# Mutational analysis of a minibinder against a PAP2 family phosphatase

A single loop leucine stood out in the binding site, because side chains from all three helices of the starting minibinder gathered around it. It belonged to the target, a phosphatase PAP2 family protein from Actinomycetota, whose sequence here may represent only one domain. All structures and changes in binding came from computation, and none was measured.

Target sequence: MDLELLRLLRTRGHWPPLERAVRVYAHAGENGLLWHGVAALGLVLDRSRRPIYLRAMRVVVVALIANTAVKQVVRRARPVLGDDLPPLVATLSGRSYPSAHAATSFAAAGALGRALPSPPLYAAAGAMALSRPYLGVHYPSDVAAGAFLGRALERLM

Starting binder, 63 residues: SRAAEAERRAEEIIRANIAYNEKHGEYGPHYDFVRAMYEELLANPERAELVLMMLEIHGDMAN

Predicted structure:
């Protein structure tokens, strides 16, 4: 199921403009950068809610650290689909579980949802999470686990 | 050996990331970091395990 779904996502809907768009969007998710950017704009433009935006930045950092720690314990290798289906982005680490993009995005969506409308936040987080199997660098279960971790951390903080 | 394996693995990661960045015209901080790690590996191959560790920690946080 995990590999079958990954293979489907890596082979369906792959035309060059969309691949480029997904790659660009996924790049913005590295280190939670997109979410720190949104929070930073909130700090400037929505001063009455500054504590929420500051908290969102802290939650994203905690999600990064926690996700990285779990990667060190689990050490799942990233998917290999064959020479005909290489990953569409390069990664510096071979550790797949859980997905940092999913963890930071879902933590951010929960935290920022206290100041901003939740539906577009979770749509953006879902798109960020789905970008990883689409690009061939994570199993869907890595993404699901990351999303769960990120949401759990946000709830506990 | 462990050091030789680390050197091969670090070079593999470096080459893939440089190729990706050059293919897509991406010459920002990530490219600078990867180039710096490559220069360190070439100048001081005995530090290959450290280079590999730095690459992988950076990547774990990014992805």
């Amino acid at each position: 199921m995990d590999l079958e779904l990954l293979r489907l996502l890596r082979t369906r809907g792959h035309w060059p403009p969309l691949e480029r768009a997904v790659r660009v969007y996924a790049h913005a998710g590295e280190n939670g950068l997109l979410w720190h950017g949104v929070a930073a704009l909130g700090l400037v433009l929505d001063r009455s809610r500054r504590p929420i935006y500051l908290r969102a930045m802290r939650v994203v950092v905690v999600a990064l650290i926690a996700n990285t720690a779990v990667k060190q314990v689990v050490r799942r290798a990233r998917p290999v689909l064959g020479d005909d289906l290489p990953p569409l982005v390069a990664t510096l680490s071979g550790r797949s579980y859980p997905s940092a993009h999913a963890a930071t995005s879902f933590a951010a969506a929960g935290a920022l949802g206290r100041a901003l409308p939740s539906p577009p936040l979770y749509a953006a987080a879902g798109a960020m999470a789905l970008s990883r199997p689409y690009l061939g660098v994570h199993y869907p279960s890595d993404v699901a686990a990351g999303a769960f971790l990120g949401r759990a951390l946000e709830r506990l903080m | 050996s462990r050091a030789a394996e680390a050197e091969r693995r670090a070079e593999e990661i470096i080459r893939a990331n440089i190729a990706y960045n050059e293919k897509h015209g991406e010459y920002g901080p990530h490219y600078d970091f990867v180039r710096a790690m490559y220069e360190e590996l070439l100048a001081n191959p005995e530090r290959a395990e450290l280079v590999l560790m730095m690459l992988e920690i950076h990547g774990d946080m990014a992805n």

Besides surrounding this leucine, target Leu92, the binder laid its last four residues along a largely polar stretch of the target. Each candidate was compared with the parent sequence, the best design at that point.

## N21L

Binder Asn21, in helix 1, had no persistent contact with the target. Its mutation to leucine was computed to be unfavorable. The candidate could not be placed reliably on the target, and the contacts offered no explanation.

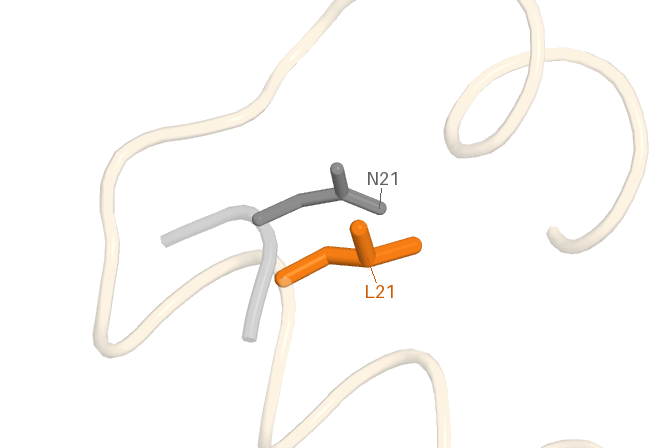
N21L, with the old side chain in gray and the new in orange; target residues, blue in other close-ups, were too distant to draw. Only one of the repeated predictions is pictured each time, with dashes for its possible hydrogen bonds; some don't hold up in repeat predictions, and the text doesn't count them.

## I13A and V34T

Alanine replaced binder Ile13, which lay against target Leu92 from helix 1, and threonine replaced Val34, which grazed the same leucine from helix 2. The pair underperformed in silico and gave no dependable binding geometry. A thinner nonpolar cover around Leu92 may have contributed, though neither mutation was tested alone.

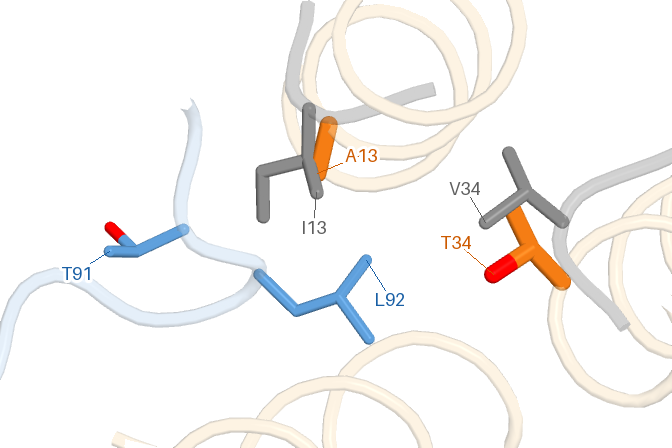
I13A and V34T beside target Thr91 and Leu92.

## N17H and F33E

Binder Asn17 in helix 1 and Phe33 in helix 2 both rested on target Leu92, and Asn17 also hydrogen-bonded to the backbone of target Thr91. With histidine and glutamate in their places, the candidate was a much poorer predicted binder. Its position was uncertain, but a charge beside the leucine and disruption of the backbone bond were both plausible costs.

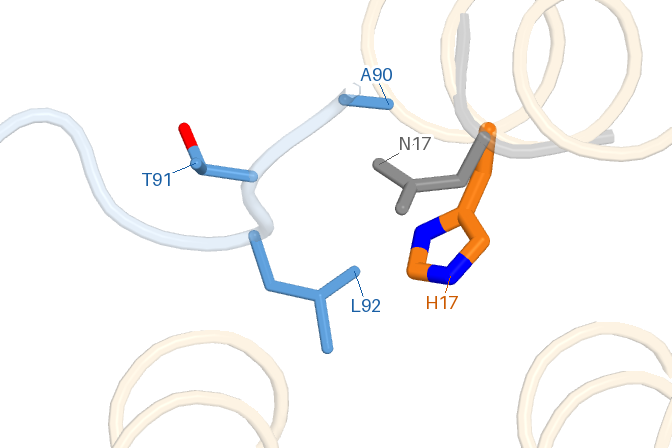
N17H, overlaid on the parent's pose, with target Ala90, Thr91 and Leu92.

## D60E

Binder Asp60, in helix 3, formed a salt bridge with target Arg95 and hydrogen bonds with Gln72 and Ser93, while its backbone bonded to target Lys71. Lengthening it to glutamate was predicted to impair binding severely. No reliable complex emerged. Since the charge was preserved, the network probably depended on the shorter reach of aspartate.

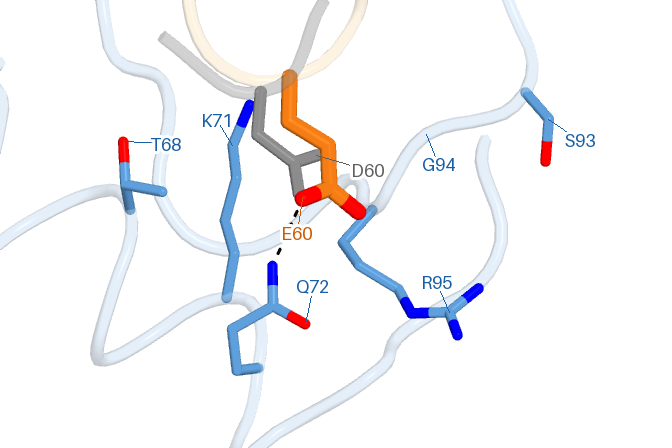
D60E among target Lys71, Gln72, Ser93 and Arg95.

## N63Y

The binder's terminal Asn63 touched target Thr91 and hydrogen-bonded to Arg132 and, through its backbone, to Lys71 and His138. Predicted affinity decreased when it became tyrosine. The model settled on no clear arrangement, perhaps because the ring was too bulky for this polar pocket.

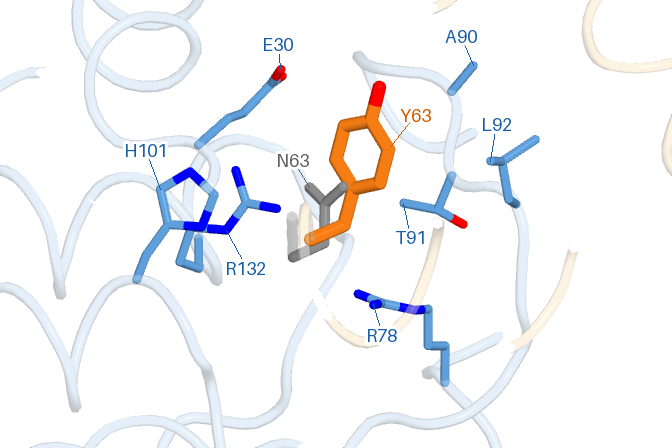
N63Y near target Arg78, Thr91, His101 and Arg132.

## E26D, D60L and A62E

These mutations altered binder Glu26, a loop residue brushing target His27; Asp60, the partner of target Arg95; and Ala62 in helix 3, whose backbone bonded to target Asn31. Together they were computed to be strongly unfavorable, and the binding mode was unresolved. Leucine cannot supply aspartate's polar side-chain bonds, a likely cost, although the other mutations may have added to it.

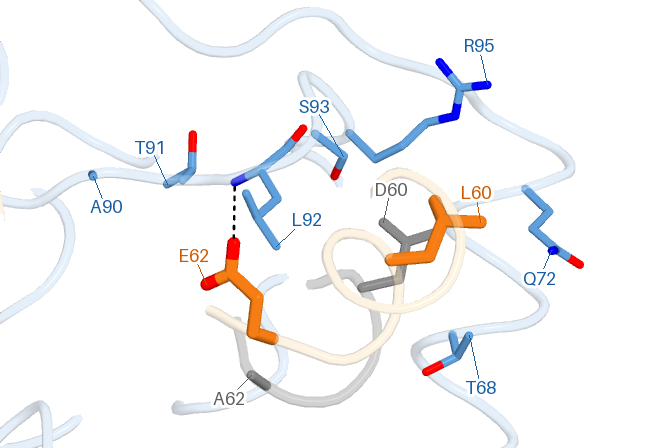
D60L and A62E with target Gln72, Leu92, Ser93 and Arg95.

## L55R

Arginine was substituted for binder Leu55, a helix 3 residue in only marginal contact with target Leu92. This candidate underperformed badly in silico and had no trustworthy placement. So slight a contact hardly explained the loss; the charge may have disturbed the binder's own helical packing.

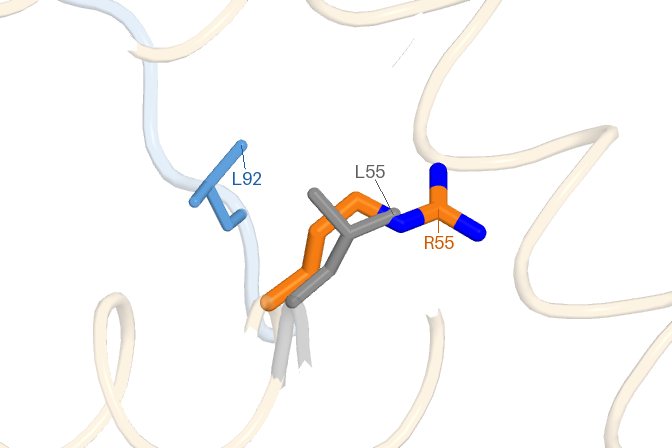
L55R next to target Leu92.

## H24K and A62M

Binder His24, in helix 1, leaned on target Arg23 and hydrogen-bonded to it, while Ala62 met target Asn31 through its backbone. Introducing lysine and methionine, respectively, sharply decreased predicted affinity. The complex was poorly defined. Repulsion between lysine and Arg23, or crowding by methionine, could have been responsible.

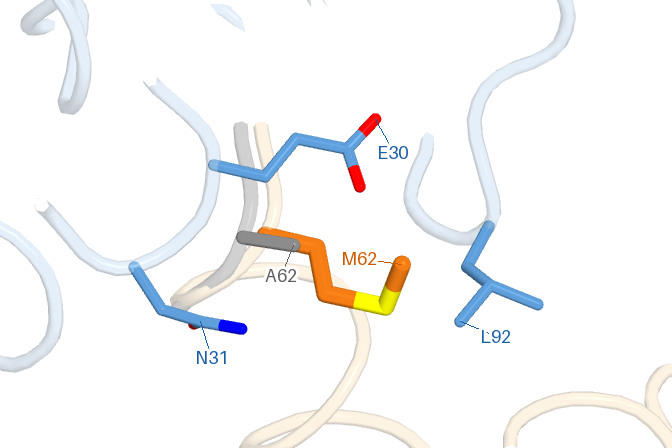
A62M with target Glu30, Asn31 and Leu92.

## N17D, L55V and M61R

This candidate changed binder Asn17, bonded to the target's Thr91 backbone; Leu55, at the edge of target Leu92; and Met61, which lay on target Leu64 and Thr68 from helix 3. It was a far poorer predicted binder, with no well-supported orientation. Aspartate lacks the hydrogen-bond donor of asparagine, and arginine would bring charge to a fairly nonpolar patch, so several causes were possible.

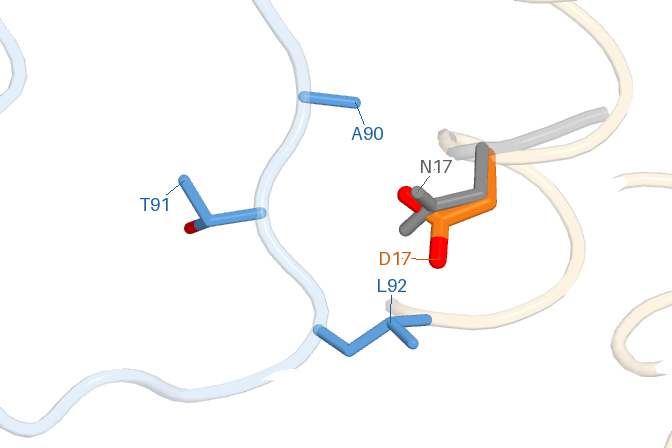
N17D, superimposed on the parent's pose, beside target Ala90, Thr91 and Leu92.

## N63D

Binder Asn63, hydrogen-bonded to target Lys71, Arg132 and His138, was exchanged for the similarly sized aspartate. The mutation was predicted to improve binding and entered the parent sequence.

Asp63 formed salt bridges with target Arg78 and Arg132, hydrogen bonds with His101 and His138, and backbone bonds with Lys71 and Ala100. Nearby, binder Asp60 lost its backbone bond to Lys71. A compact carboxylate apparently complemented this basic pocket better than either a neutral amide or a large ring.

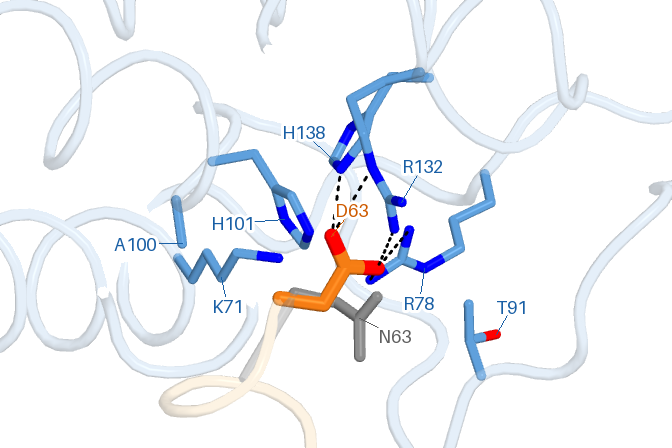
N63D among target Lys71, Arg78, His101, Arg132 and His138.

## N21L in the Asp63 background

Binder Asn21 still had no lasting target partner when leucine was introduced into the new parent sequence. The mutation was computed to be highly unfavorable. No dependable complex was obtained, and the contacts again left the loss unexplained.

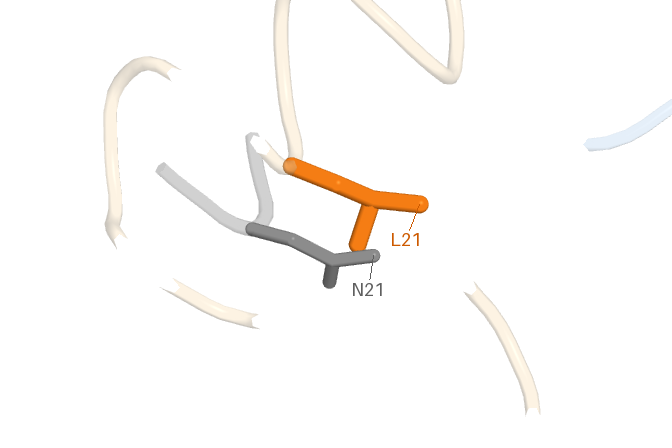
N21L, with no target residue near enough to draw.

## N21L and H30N

Leucine at binder position 21 was next combined with asparagine in place of His30, in helix 2. Neither original residue engaged the target consistently in this parent. Predicted affinity decreased steeply, and the binder's placement was uncertain. H30N therefore did not rescue N21L here, for reasons the contacts did not reveal.

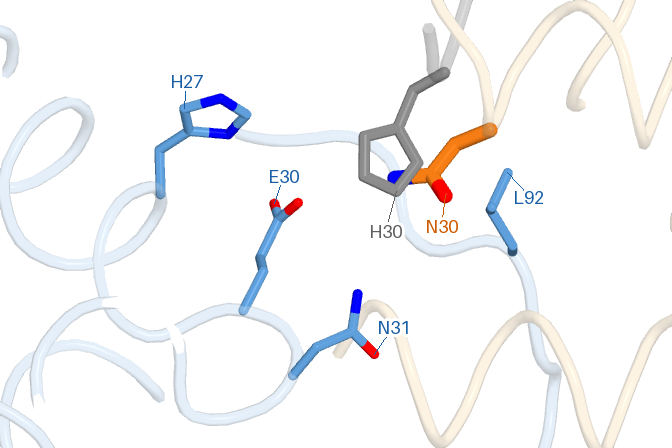
H30N near target His27, Glu30, Asn31 and Leu92.

## Y20F and M61Q

Binder Tyr20, in helix 1, lay across target Arg23, Val89 and Ala90, and Met61 rested on target Thr68. Their mutation to phenylalanine and glutamine was predicted to impair binding greatly.

Phe20 contacted target Leu88, Val89 and Ala90 but not Arg23, which also lost its hydrogen bond to binder His24. Gln61 merely skimmed its surroundings, including target Leu64 and Thr68. Losses at either site may have outweighed a new salt bridge between binder Asp63 and target Lys71.

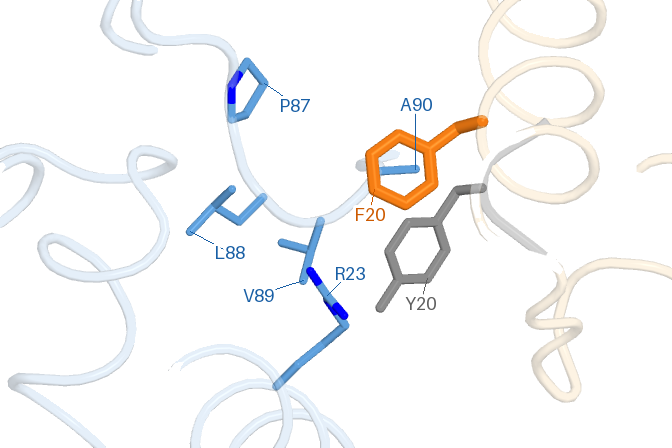
Y20F with target Arg23, Leu88, Val89 and Ala90.

## Y20S and E56I

Serine replaced binder Tyr20, removing the ring that met target Arg23, Val89 and Ala90, and isoleucine replaced Glu56, a helix 3 residue salt-bridged to target Arg95. The candidate outperformed the parent sequence in silico, and both mutations were carried forward.

The new residues made only glancing contacts, Ser20 with target Val89 and Ala90, and Ile56 with Leu92 and Ser93, which did not explain the gain. However, target Lys71 acquired a salt bridge to binder Asp63 and regained its bond to the Asp60 backbone, so the binder's C-terminal end may have seated better.

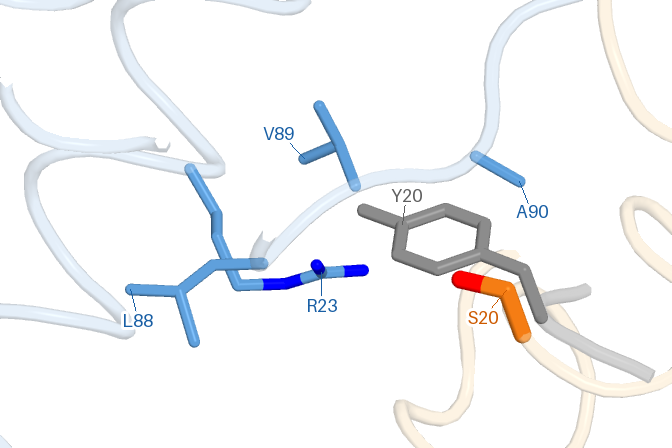
Y20S with target Arg23, Leu88, Val89 and Ala90.

## I13H, H30N and L55I

In this parent, binder Ile13 and His30 pressed against target Leu92, and Leu55 grazed it. Mutating them to histidine, asparagine and isoleucine gave a much poorer predicted binder. Asn30 and Ile55 kept similar contacts, but His13 scarcely reached the leucine. Binder Asn17 also lost its bond to target Thr91, and His24 its packing against target Arg23. A looser hold on the loop was a possible cause, attributable to no single mutation.

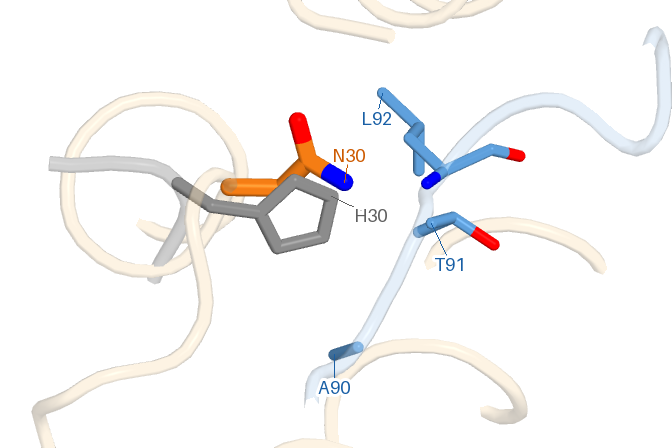
H30N, with the old binder overlaid on the new pose, near target Ala90, Thr91 and Leu92.

## S1H

Histidine replaced Ser1, at the binder's N-terminus, which had no regular contact with the target. The change was computed to be unfavorable. His1 found no steady partner either, leaving no evident explanation at the interface.

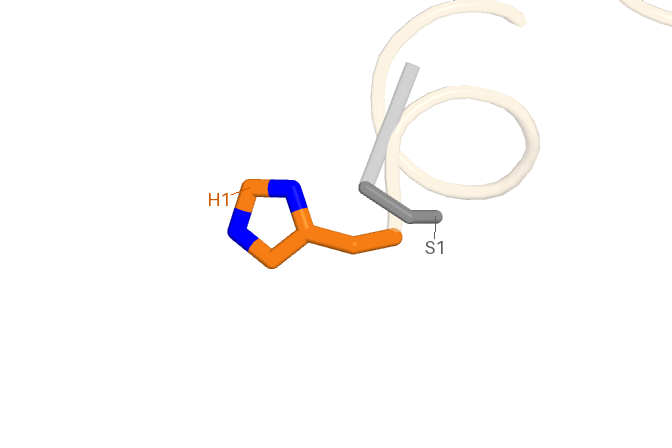
S1H, with no target residue within drawing distance.

## I13K, N21L and H30N

Binder Ile13 and His30, both against target Leu92, became lysine and asparagine, while the unengaged Asn21 became leucine. Predicted affinity increased, and all three mutations joined the parent sequence.

Lys13 hydrogen-bonded to the backbone of target Leu92, Leu21 settled against Ala90 and Leu92, and Asn30 bonded to target Glu30 while still touching Leu92. The bond to the target's Thr91 backbone passed from binder Asn17 to Ser20. Binder His24 reached target Pro87 and Leu88, whereas Phe33 lost its packing against Leu92.

The loop thus seemed to be held in a different way. Since N21L had appeared only in underperforming candidates until then, its effect probably depended on context, whether Lys13, the inherited Y20S and E56I, or a combination.

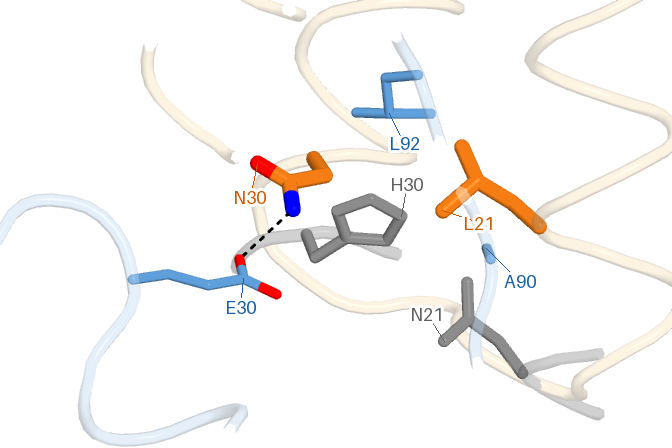
H30N and N21L with target Glu30, Ala90 and Leu92.

## I18F and I56E

Binder Ile18, in helix 1 and without a steady target contact, became phenylalanine, and Ile56, lightly touching target Gln72 and Arg95, reverted to glutamate. Predicted affinity was essentially unchanged, so the parent sequence was retained. Phe18 remained unengaged, and Glu56 restored the salt bridge to Arg95, but binder Asp60 lost its hydrogen bond to Gln72. These effects may have cancelled.

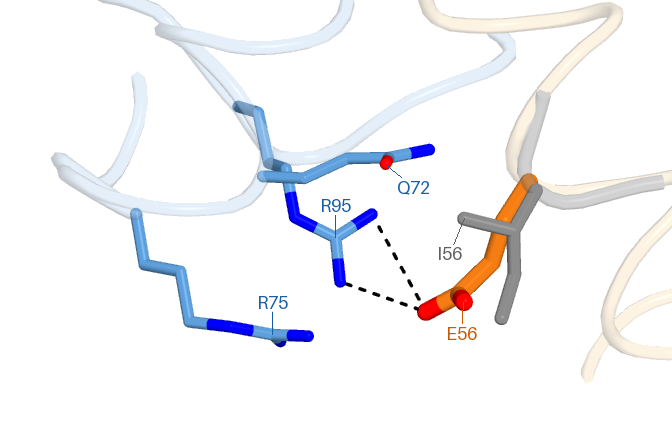
I56E near target Gln72, Arg75 and Arg95.

## N30W and A62V

Tryptophan replaced binder Asn30, which contacted target Glu30 and Leu92, and valine replaced Ala62, which brushed target Glu30, Asn31, Leu92 and His101. The pair underperformed by a wide margin in silico and yielded no reliable complex. Both mutations added bulk, suggesting crowding at one or both positions.

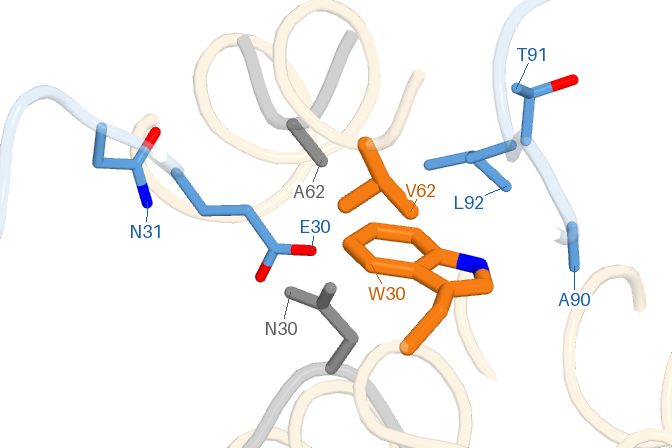
A62V and N30W with target Glu30, Asn31 and Leu92.

## The design carrying I13K, Y20S, N21L, H30N, E56I and N63D

The best design overall combined these six mutations. It was a far better predicted binder than the starting sequence, and its interface was modelled with confidence.

Final sequence: SRAAEAERRAEEKIRANIASLEKHGEYGPNYDFVRAMYEELLANPERAELVLMMLIIHGDMAD

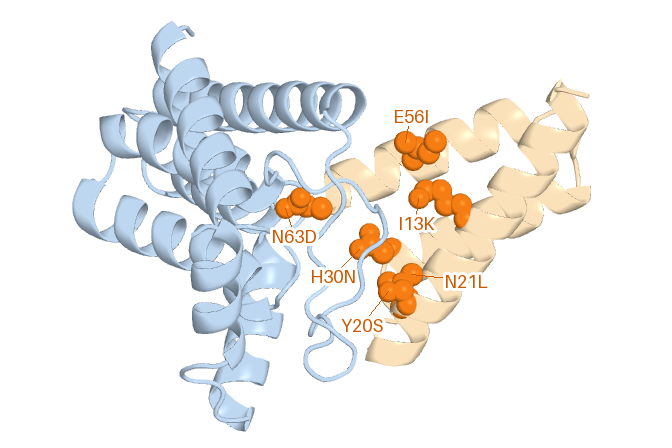
The final complex, with the target in pale blue, the binder in pale orange and the mutated side chains as orange spheres.

## What the predictions favored

The predictions favored two short acidic anchors near the binder's C-terminus, each supported by single mutations. Asp63 suited the pocket of target Lys71, Arg78, His101, Arg132 and His138 better than asparagine or tyrosine. Asp60 engaged target Gln72, Ser93 and Arg95, where even glutamate was computed to be strongly unfavorable. Between them, combined mutations pointed less firmly to a nonpolar Met61 against target Leu64 and Thr68, and to a small Ala62.

The other favored feature was a close fit around the target loop from Pro87 to Leu92. Binder Asn17, Leu21 and Asn30 enclosed the leucine, while the polar Lys13, Ser20, His24 and Glu26 bonded to the loop's backbone. The mutations here were favorable only as tested in groups, and a salt bridge from binder position 56 appeared dispensable. The predictions argued against arginine at position 55, against leucine at position 21 without accompanying changes and, more tentatively, against added bulk at positions 30 and 62 or charge at positions 33 and 61.